A binder for this site on a peptidoglycan-binding domain-containing protein from Vibrio owensii faces a mixed chemical problem. Acidic and basic side chains lie among exposed aliphatic and aromatic ones, on helices bordered by loops. Covering the greasy groups can pay, but burying a charge without a partner is costly. The binder here is a nanobody, numbered sequentially along its chain. Nothing is measured in the lab: every structure is computed, and every effect is called from how a model rates the interface.

Target sequence: AMGNEIERATLSVGSRGDDVRELQLALNISPDGVFGSGDTLPALIEYQRDHKLTPDGVCGTSTWRSIECEVYGL

Starting nanobody: QVQLVESGGGLVQAGGSLRLSCAASGYTFSIFAMGWFRQAPGKEREGVAAMSLFTDRALYADSVKGRFTISRDKGKNTVYLQMDSLKPEDTATYYCAARDNSSYDITYNHWGQGTQVTVSS

In silico complex, binder last:
């Protein structure tokens, strides 16, 4: 298969970088690339609740698959 | 203020290839994702491929993995869909779409007019 065969990074409070910016853009919050407890954590938990995911504030495989479907339409 | 123009559609025999292009113009620097969608008559529009313009990560629907490739020109606001090993079930109108952060809606908010792809047996 082509495209996204590489596993996405699991993100949580303290994570930094472009994967965090991508998550923040998908959550429609400021994409500063820093997964903090002030904005990114509560936004992710709200997303998880709204999409029937475990609302653990950890963007792992299940959350990324949900984002791919809901944000990217795949 | 964003305009998307698709090109490259046409008629092709099964097993053939086409390359679609989507040129974005206007206020494009806030776009973070672009994608290709398709709709056949009587069916719902479905996602085909998408690309994060932030990370260049490519994503594909299961039905096209291994056959289609999304890519972009770094010096232009253009994305491409290379479609290989085409099947009659790929027949559809193909739409380019883009997503920016100008609203809190989490769906694509800019759409092209579409280009027809017809795959004959």
């Amino acid at each position: 298969a082509m495209g996204n065969e590489i596993e996405r990074a699991t993100l949580s409070v303290g994570s930094r970088g472009d994967d965090v910016r991508e998550l923040q853009l998908a959550l429609n919050i400021s994409p500063d690339g820093v997964f903090g407890s002030g904005d990114t954590l509560p936004a992710l938990i709200e997303y998880q609740r709204d999409h029937k995911l475990t609302p653990d504030g950890v963007c792992g495989t299940s959350t990324w698959r949900s984002i791919e479907c809901e944000v990217y339409g795949l | 203020q964003v305009q998307l123009v698709e090109s490259g559609g046409g008629l092709v025999q099964a097993g053939g290839s086409l390359r679609l292009s989507c040129a974005a113009s206007g206020y494009t620097f806030s776009i973070f994702a672009m994608g290709w969608f398709r709709q056949a008559p009587g069916k719902e529009r479905e996602g085909v491929a998408a690309m994060s313009l932030f990370t260049d990560r490519a994503l594909y629907a299961d039905s096209v993995k291994g056959r289609f490739t999304i890519s972009r020109d770094k010096g232009k606001n253009t994305v491409y869909l290379q479609m290989d090993s085409l099947k009659p079930e790929d027949t559809a109108t193909y739409y380019c779409a883009a997503r920016d952060n100008s609203s809190y809606d989490i769906t694509y908010n800019h759409w092209g007019q579409g280009t027809q792809v017809t795959v004959s047996s």

In the starting model, the nanobody's CDR1 and CDR2 cover the helical stretch from target Asp18 to Leu25. All three CDRs converge on target Tyr72, and CDR3 also reaches target Asn28. This design serves as the current lead until a mutant outranks it.

F32E/Y108H is predicted to be deleterious. In the lead, binder Phe32 in CDR1 rests against target Leu25, while Tyr108 in CDR3 lies against target Tyr72 and hydrogen-bonds to its backbone. The model cannot place the mutant reliably. A carboxylate is a poor partner for leucine, and histidine has less reach than tyrosine, so either swap could be responsible.

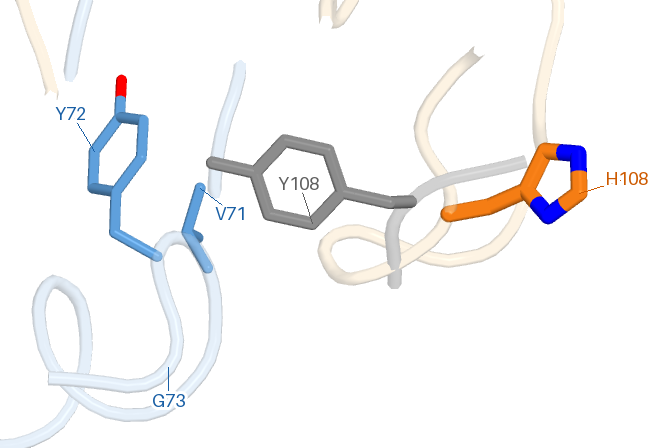
The Y108H swap near target Val71, Tyr72 and Gly73, with the old side chain gray, the new one orange and target residues blue. Only one of the repeated predictions is pictured each time, with dashes for its possible hydrogen bonds; the text counts only contacts that most of the models share.

L59E also ranks worse. Binder Leu59 in CDR2 nestles among target Glu68, Tyr72 and Leu74, and with glutamate there the docking becomes uncertain. The likely trouble is a negative charge set beside another acid in partly hydrophobic surroundings.

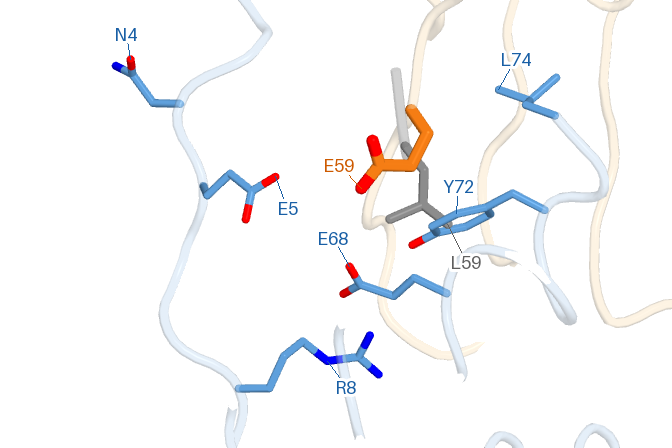
L59E with target Arg8, Glu68, Tyr72 and Leu74.

L59F is predicted to be neutral. The ring keeps leucine's partners and extends to target Arg8. Elsewhere, binder Arg99 gains a hydrogen bond to the backbone of target Val71, while Phe32 loses target Leu25. There seems to be room for a larger nonpolar group, but no net reward.

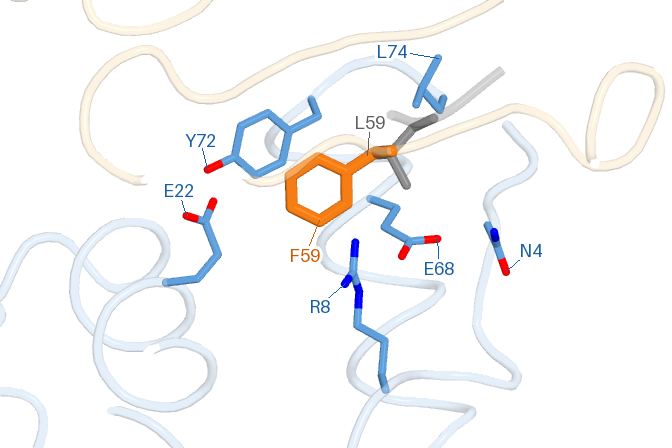
L59F among target Arg8, Glu68, Tyr72 and Leu74.

With S52T/R57S, the nanobody is less likely to bind, by the model. Both positions are in CDR2. Ser52 only grazes target Glu22 and Tyr72, whereas Arg57 forms a salt bridge with target Asp19 and lies against the like-charged Arg8. The mutant has no dependable binding mode. Crowding by threonine's methyl group and loss of the salt bridge are both candidates, which this pair cannot separate.

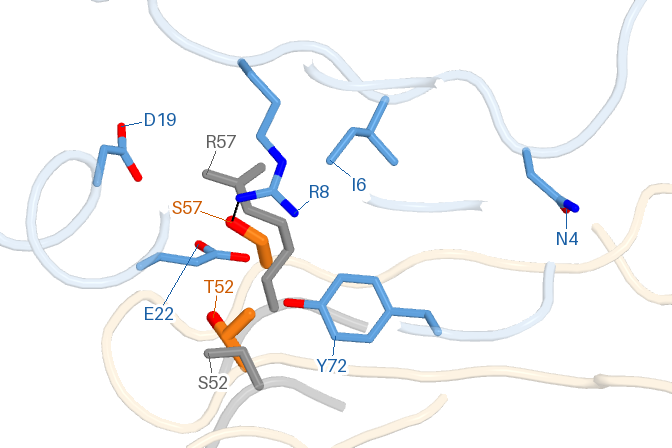
S52T and R57S near target Arg8, Asp19, Glu22 and Tyr72.

R99E leaves the ranking essentially unchanged. Binder Arg99 in CDR3 just brushes target Ala26 and Val71, and glutamate only skims Val71. Framework Tyr60 loses its contact with target Gly3. Tolerance of a charge reversal suggests that neither charge does much here.

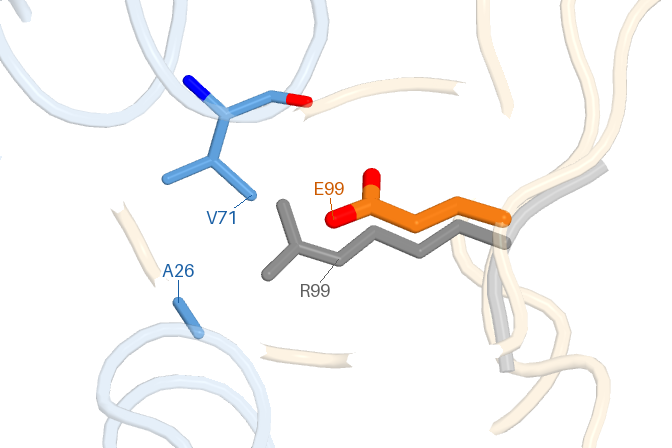
R99E beside target Ala26 and Val71.

R57I is another neutral swap in the prediction. The salt bridge to target Asp19 goes, but so does the positive charge beside Arg8, and isoleucine settles against target Ile6 and Arg8. Binder Tyr60 and Lys65 pick up hydrogen bonds to target Asn4 and Gly3, respectively. These changes may offset one another, and the salt bridge appears dispensable.

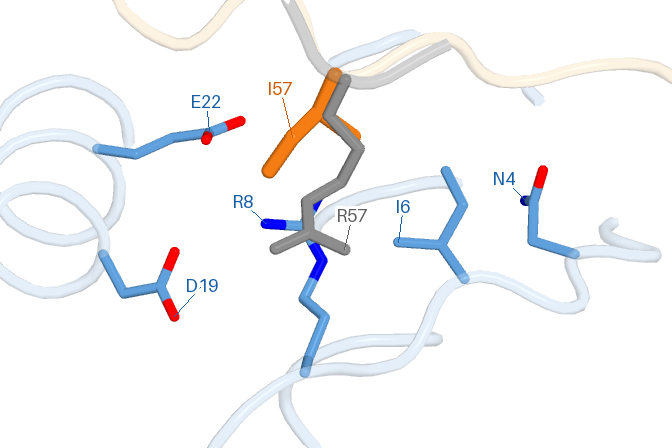
R57I with target Ile6, Arg8 and Asp19.

T55Y brings a predicted loss. Binder Thr55 in CDR2 sits against target Asp18 and hydrogen-bonds to Glu22. With tyrosine, the model finds no convincing arrangement. A short hydroxyl side chain suits this acidic spot, while the long ring probably crowds the helix and carries its hydroxyl too far.

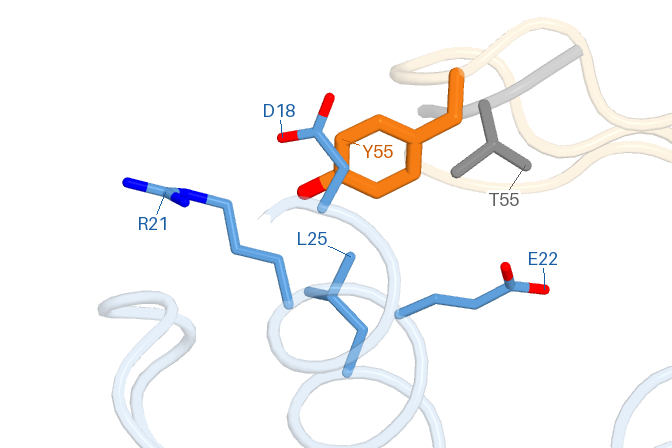
T55Y facing target Asp18, Arg21, Glu22 and Leu25.

Y104K ranks better and becomes the current lead. Tyrosine and lysine at this CDR3 position both make only glancing contact with target Asn28, so the contacts do not explain the gain. A positive charge might suit this acidic target at longer range.

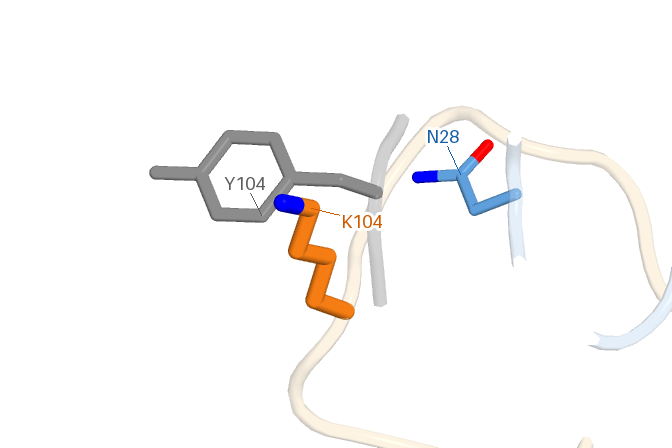
Y104K next to target Asn28.

S52M makes little predicted difference. In the current lead, binder Ser52 contacts target Tyr72, and methionine adds Glu22. Binder Lys65 meets target Asn4, but Ala50 loses Tyr72. The flexible side chain seems to fit, exchanging some packing for other packing.

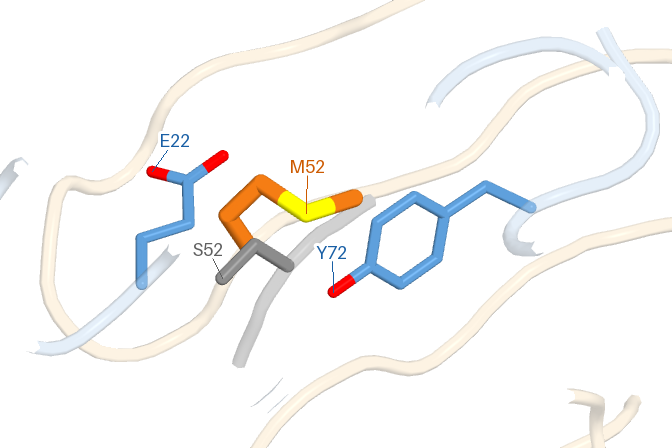
S52M with target Glu22 and Tyr72.

A33I is expected to enhance affinity, and it joins Y104K in the lead. Binder Ala33 in CDR1 touches target Tyr72, whereas isoleucine covers Val71 as well. Binder Arg57 gains a salt bridge to target Glu68 and a contact with Tyr72, and Asn101 reaches target Leu25, though Leu59 lets go of Leu74. Fuller burial of the hydrophobic patch is a plausible cause.

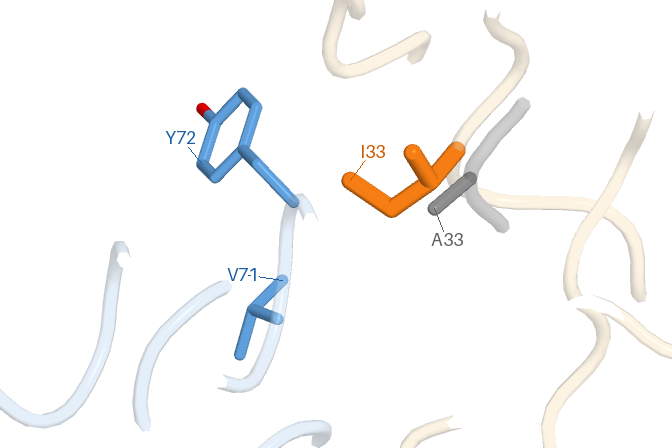
A33I against target Val71 and Tyr72.

F54V/R99L gives a large predicted gain, and both swaps are carried forward. In CDR2, Phe54 lay against target Arg21 and Leu25, while the smaller valine fits against Asp18, Arg21 and Glu22. Arg99 hardly reached target Glu70 and Val71, but leucine engages Tyr72 directly. The nanobody shifts: its Phe32 adds target Ala26, Ala58 meets Asn4 and Leu59 regains Leu74. Meanwhile, binder Ile33 leaves Val71, and Ala50 and Ser52 leave Tyr72. Less bulk on one side and a nonpolar partner for the tyrosine may allow better seating, but neither swap can be credited alone.

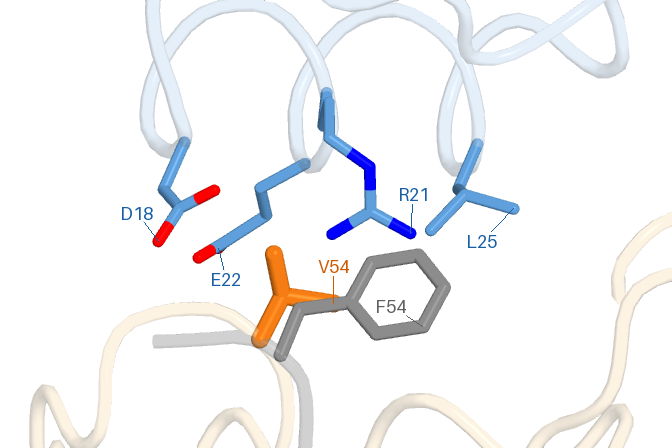
F54V beside target Asp18, Arg21, Glu22 and Leu25.

S52N/I106D ranks far worse. Binder Ser52 now hydrogen-bonds to target Glu22, but asparagine bonds to and leans on Tyr72 instead. In CDR3, Ile106 lies against target Asn28 and Val71, whereas aspartate contacts Ala26. The nanobody moves, pulling its Val54 from target Asp18 and Arg21 toward Leu25, and its Phe32 off Ala26. New contacts from binder Phe37 to target Gly73 and from Ala50 to Tyr72 apparently do not compensate.

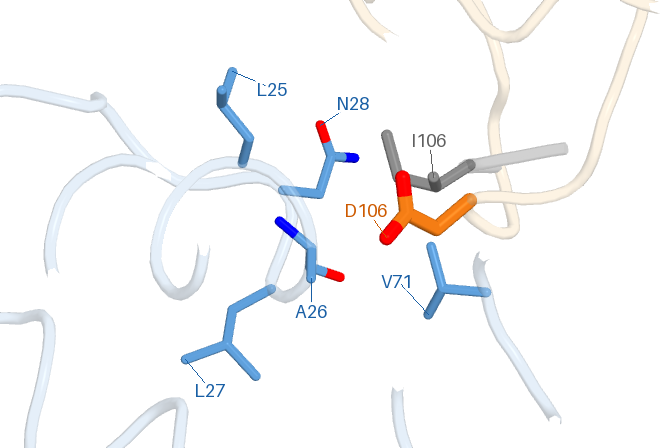
I106D near target Ala26, Asn28 and Val71.

R57G is predicted to be neutral. Glycine gives up arginine's salt bridge to target Asp19, its hydrogen bonds to the Ile6 and Glu7 backbone, and its close approach to Arg8. Binder Ala58 loses its packing with target Asn4 but pairs backbone to backbone with Ile6, and Tyr60 bonds to the Gly3 backbone. The target's N-terminal loop seems able to find substitute contacts.

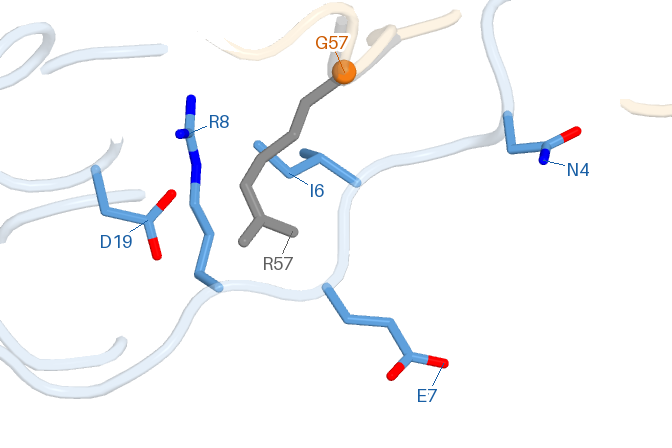
R57G with target Asn4, Ile6, Glu7, Arg8 and Asp19.

A large predicted loss follows S52N/I106G. Binder Asn52 again turns from target Glu22 to Tyr72, and Gly106 keeps only a faint touch on Val71. The nanobody shifts, with the same gains and losses elsewhere as in S52N/I106D. Aspartate's charge is therefore not needed for the drop. The shared asparagine is suspect, but both mutants also remove the hydrophobic side chain at 106.

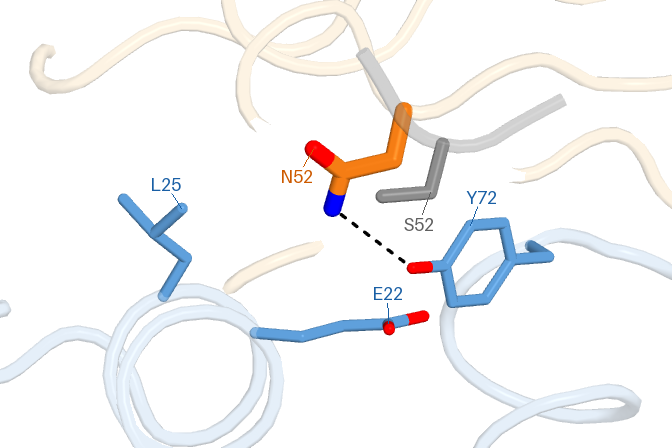
S52N among target Glu22, Leu25 and Tyr72.

I106L ranks level with the current lead. Leucine keeps target Asn28 and trades Val71 for Leu27. Binder Ser52 stays against target Glu22 without its hydrogen bond, Val54 loses Glu22, Phe32 loses Ala26, and Ala50 regains Tyr72. A similar aliphatic group evidently serves, and losing the serine's hydrogen bond need not be costly by itself.

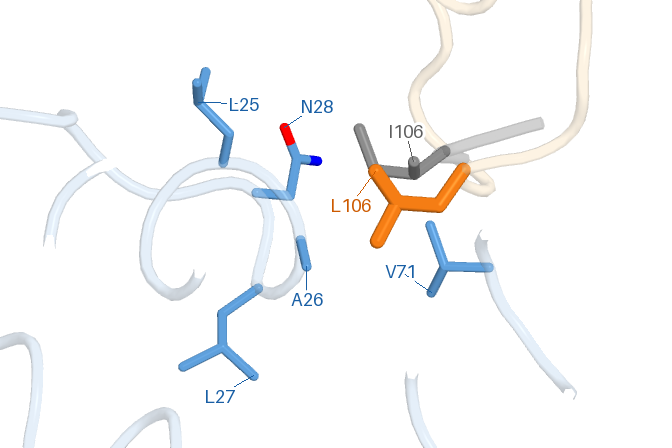
I106L with target Leu27, Asn28 and Val71.

A50W/V54R is predicted to be strongly deleterious. Binder Ala50 in CDR2 only just reaches target Leu74, and Val54 fits against Asp18, Arg21 and Glu22. The model no longer settles on a complex. Tryptophan may overfill the space, and arginine would bring bulk and a like charge toward Arg21, despite the nearby acids. Either could be at fault.

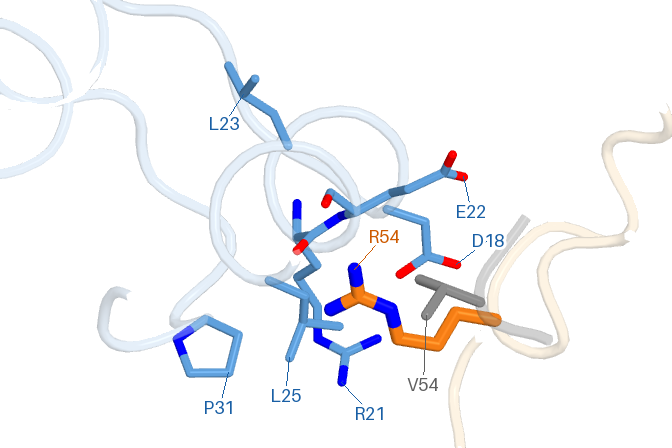
V54R, laid onto the earlier design's pose, near target Asp18, Arg21, Glu22 and Leu25.

D56T has no appreciable predicted effect. Binder Asp56 in CDR2 skims target Ala1, Gly3 and Asn4, and threonine makes no lasting contact. Binder Ala58 loses its packing with Asn4. This position appears peripheral.

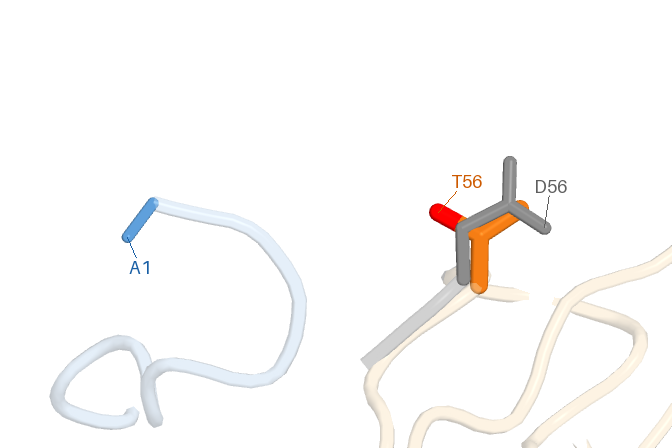
D56T near target Ala1.

R57T/L59G comes out about even with the current lead. Thr57 retains contact with target Arg8 but none of arginine's polar bonds, and Gly59 largely abandons target Glu68, Tyr72 and Leu74. In possible compensation, binder Thr55 reaches target Asp19, while binder Tyr60 and Asp62 form a hydrogen bond and a salt bridge, respectively, with target Arg65. Leucine is thus dispensable in this setting, which suggests that L59E suffered from its added charge. With Ile, Gly and Thr all tolerated at 57, suspicion in S52T/R57S leans toward Thr52, though that swap is never isolated.

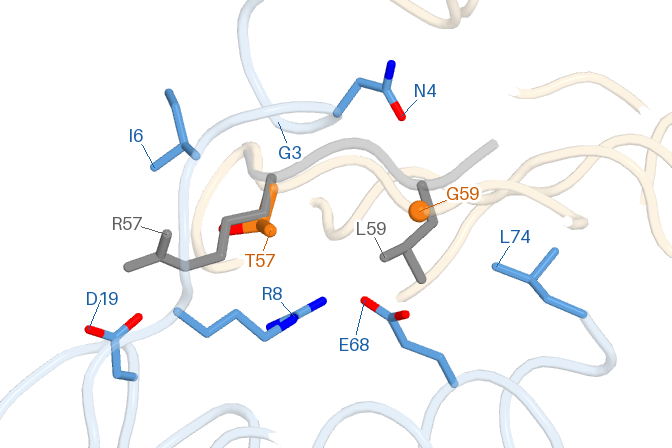
R57T and L59G with target Arg8, Asp19, Glu68 and Leu74.

F32I is expected to reduce affinity sharply. Binder Phe32 spans target Leu25 and Ala26, but isoleucine reaches only Leu25. Binder Leu99 gains target Val71, and Ala58 loses its packing with Asn4. The contact changes are modest for so large a drop, and Ala26 was also lost in the neutral I106L. The ring's broad, flat shape may matter, either against the helix or in supporting CDR1.

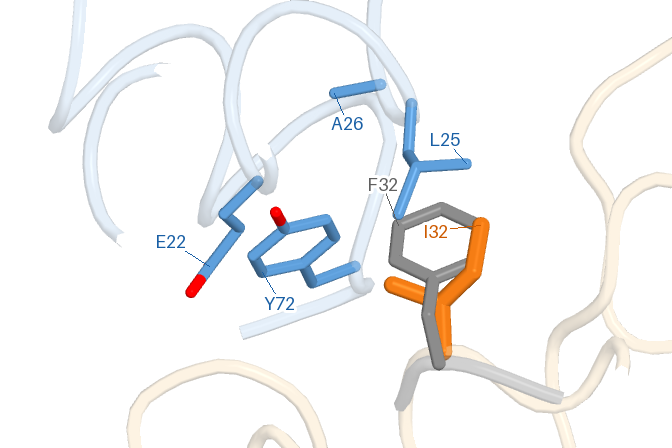
F32I against target Leu25 and Ala26.

The best design overall is A33I/F54V/R99L/Y104K, which ranks far above the start and has a confidently predicted interface.

Final nanobody: QVQLVESGGGLVQAGGSLRLSCAASGYTFSIFIMGWFRQAPGKEREGVAAMSLVTDRALYADSVKGRFTISRDKGKNTVYLQMDSLKPEDTATYYCAALDNSSKDITYNHWGQGTQVTVSS

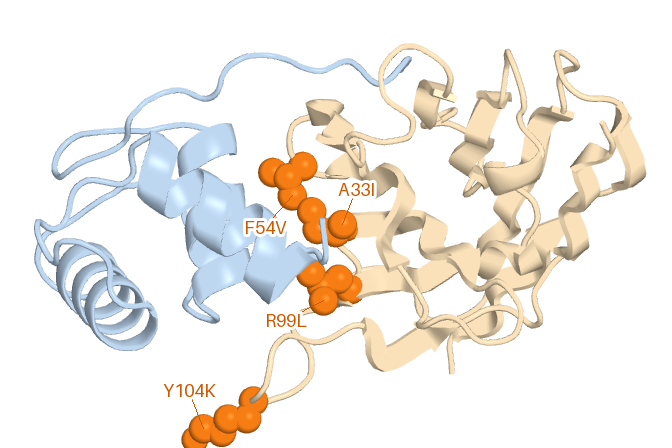
The whole final complex, with the target pale blue, the binder pale orange and side chains that differ from the start as orange spheres.

For this target, the predictions favor nonpolar cover for two patches. Over target Leu25 and Ala26, they favor phenylalanine at binder position 32, where isoleucine is no substitute. Around target Val71 and Tyr72, the best design uses Ile33, Leu99, Tyr108 and Ile106, with leucine equally acceptable at 106. Against target Asp18, Arg21 and Glu22, it uses compact side chains: Val54, and the hydroxyls of Ser52 and Thr55. The support for Val54 and Leu99 is joint, and Tyr108 is never varied alone. Lysine ranks above tyrosine at 104, near target Asn28, for unclear reasons.

Binder positions 56 and 57 are permissive, and 59 tolerates very different uncharged residues. The predictions argue against an acid at 59, a large ring at 55 and removal of the ring at 32. They also disfavor added bulk at 50 and 54 together, threonine at 52 paired with serine at 57, and asparagine at 52 combined with loss of the hydrophobic side chain at 106.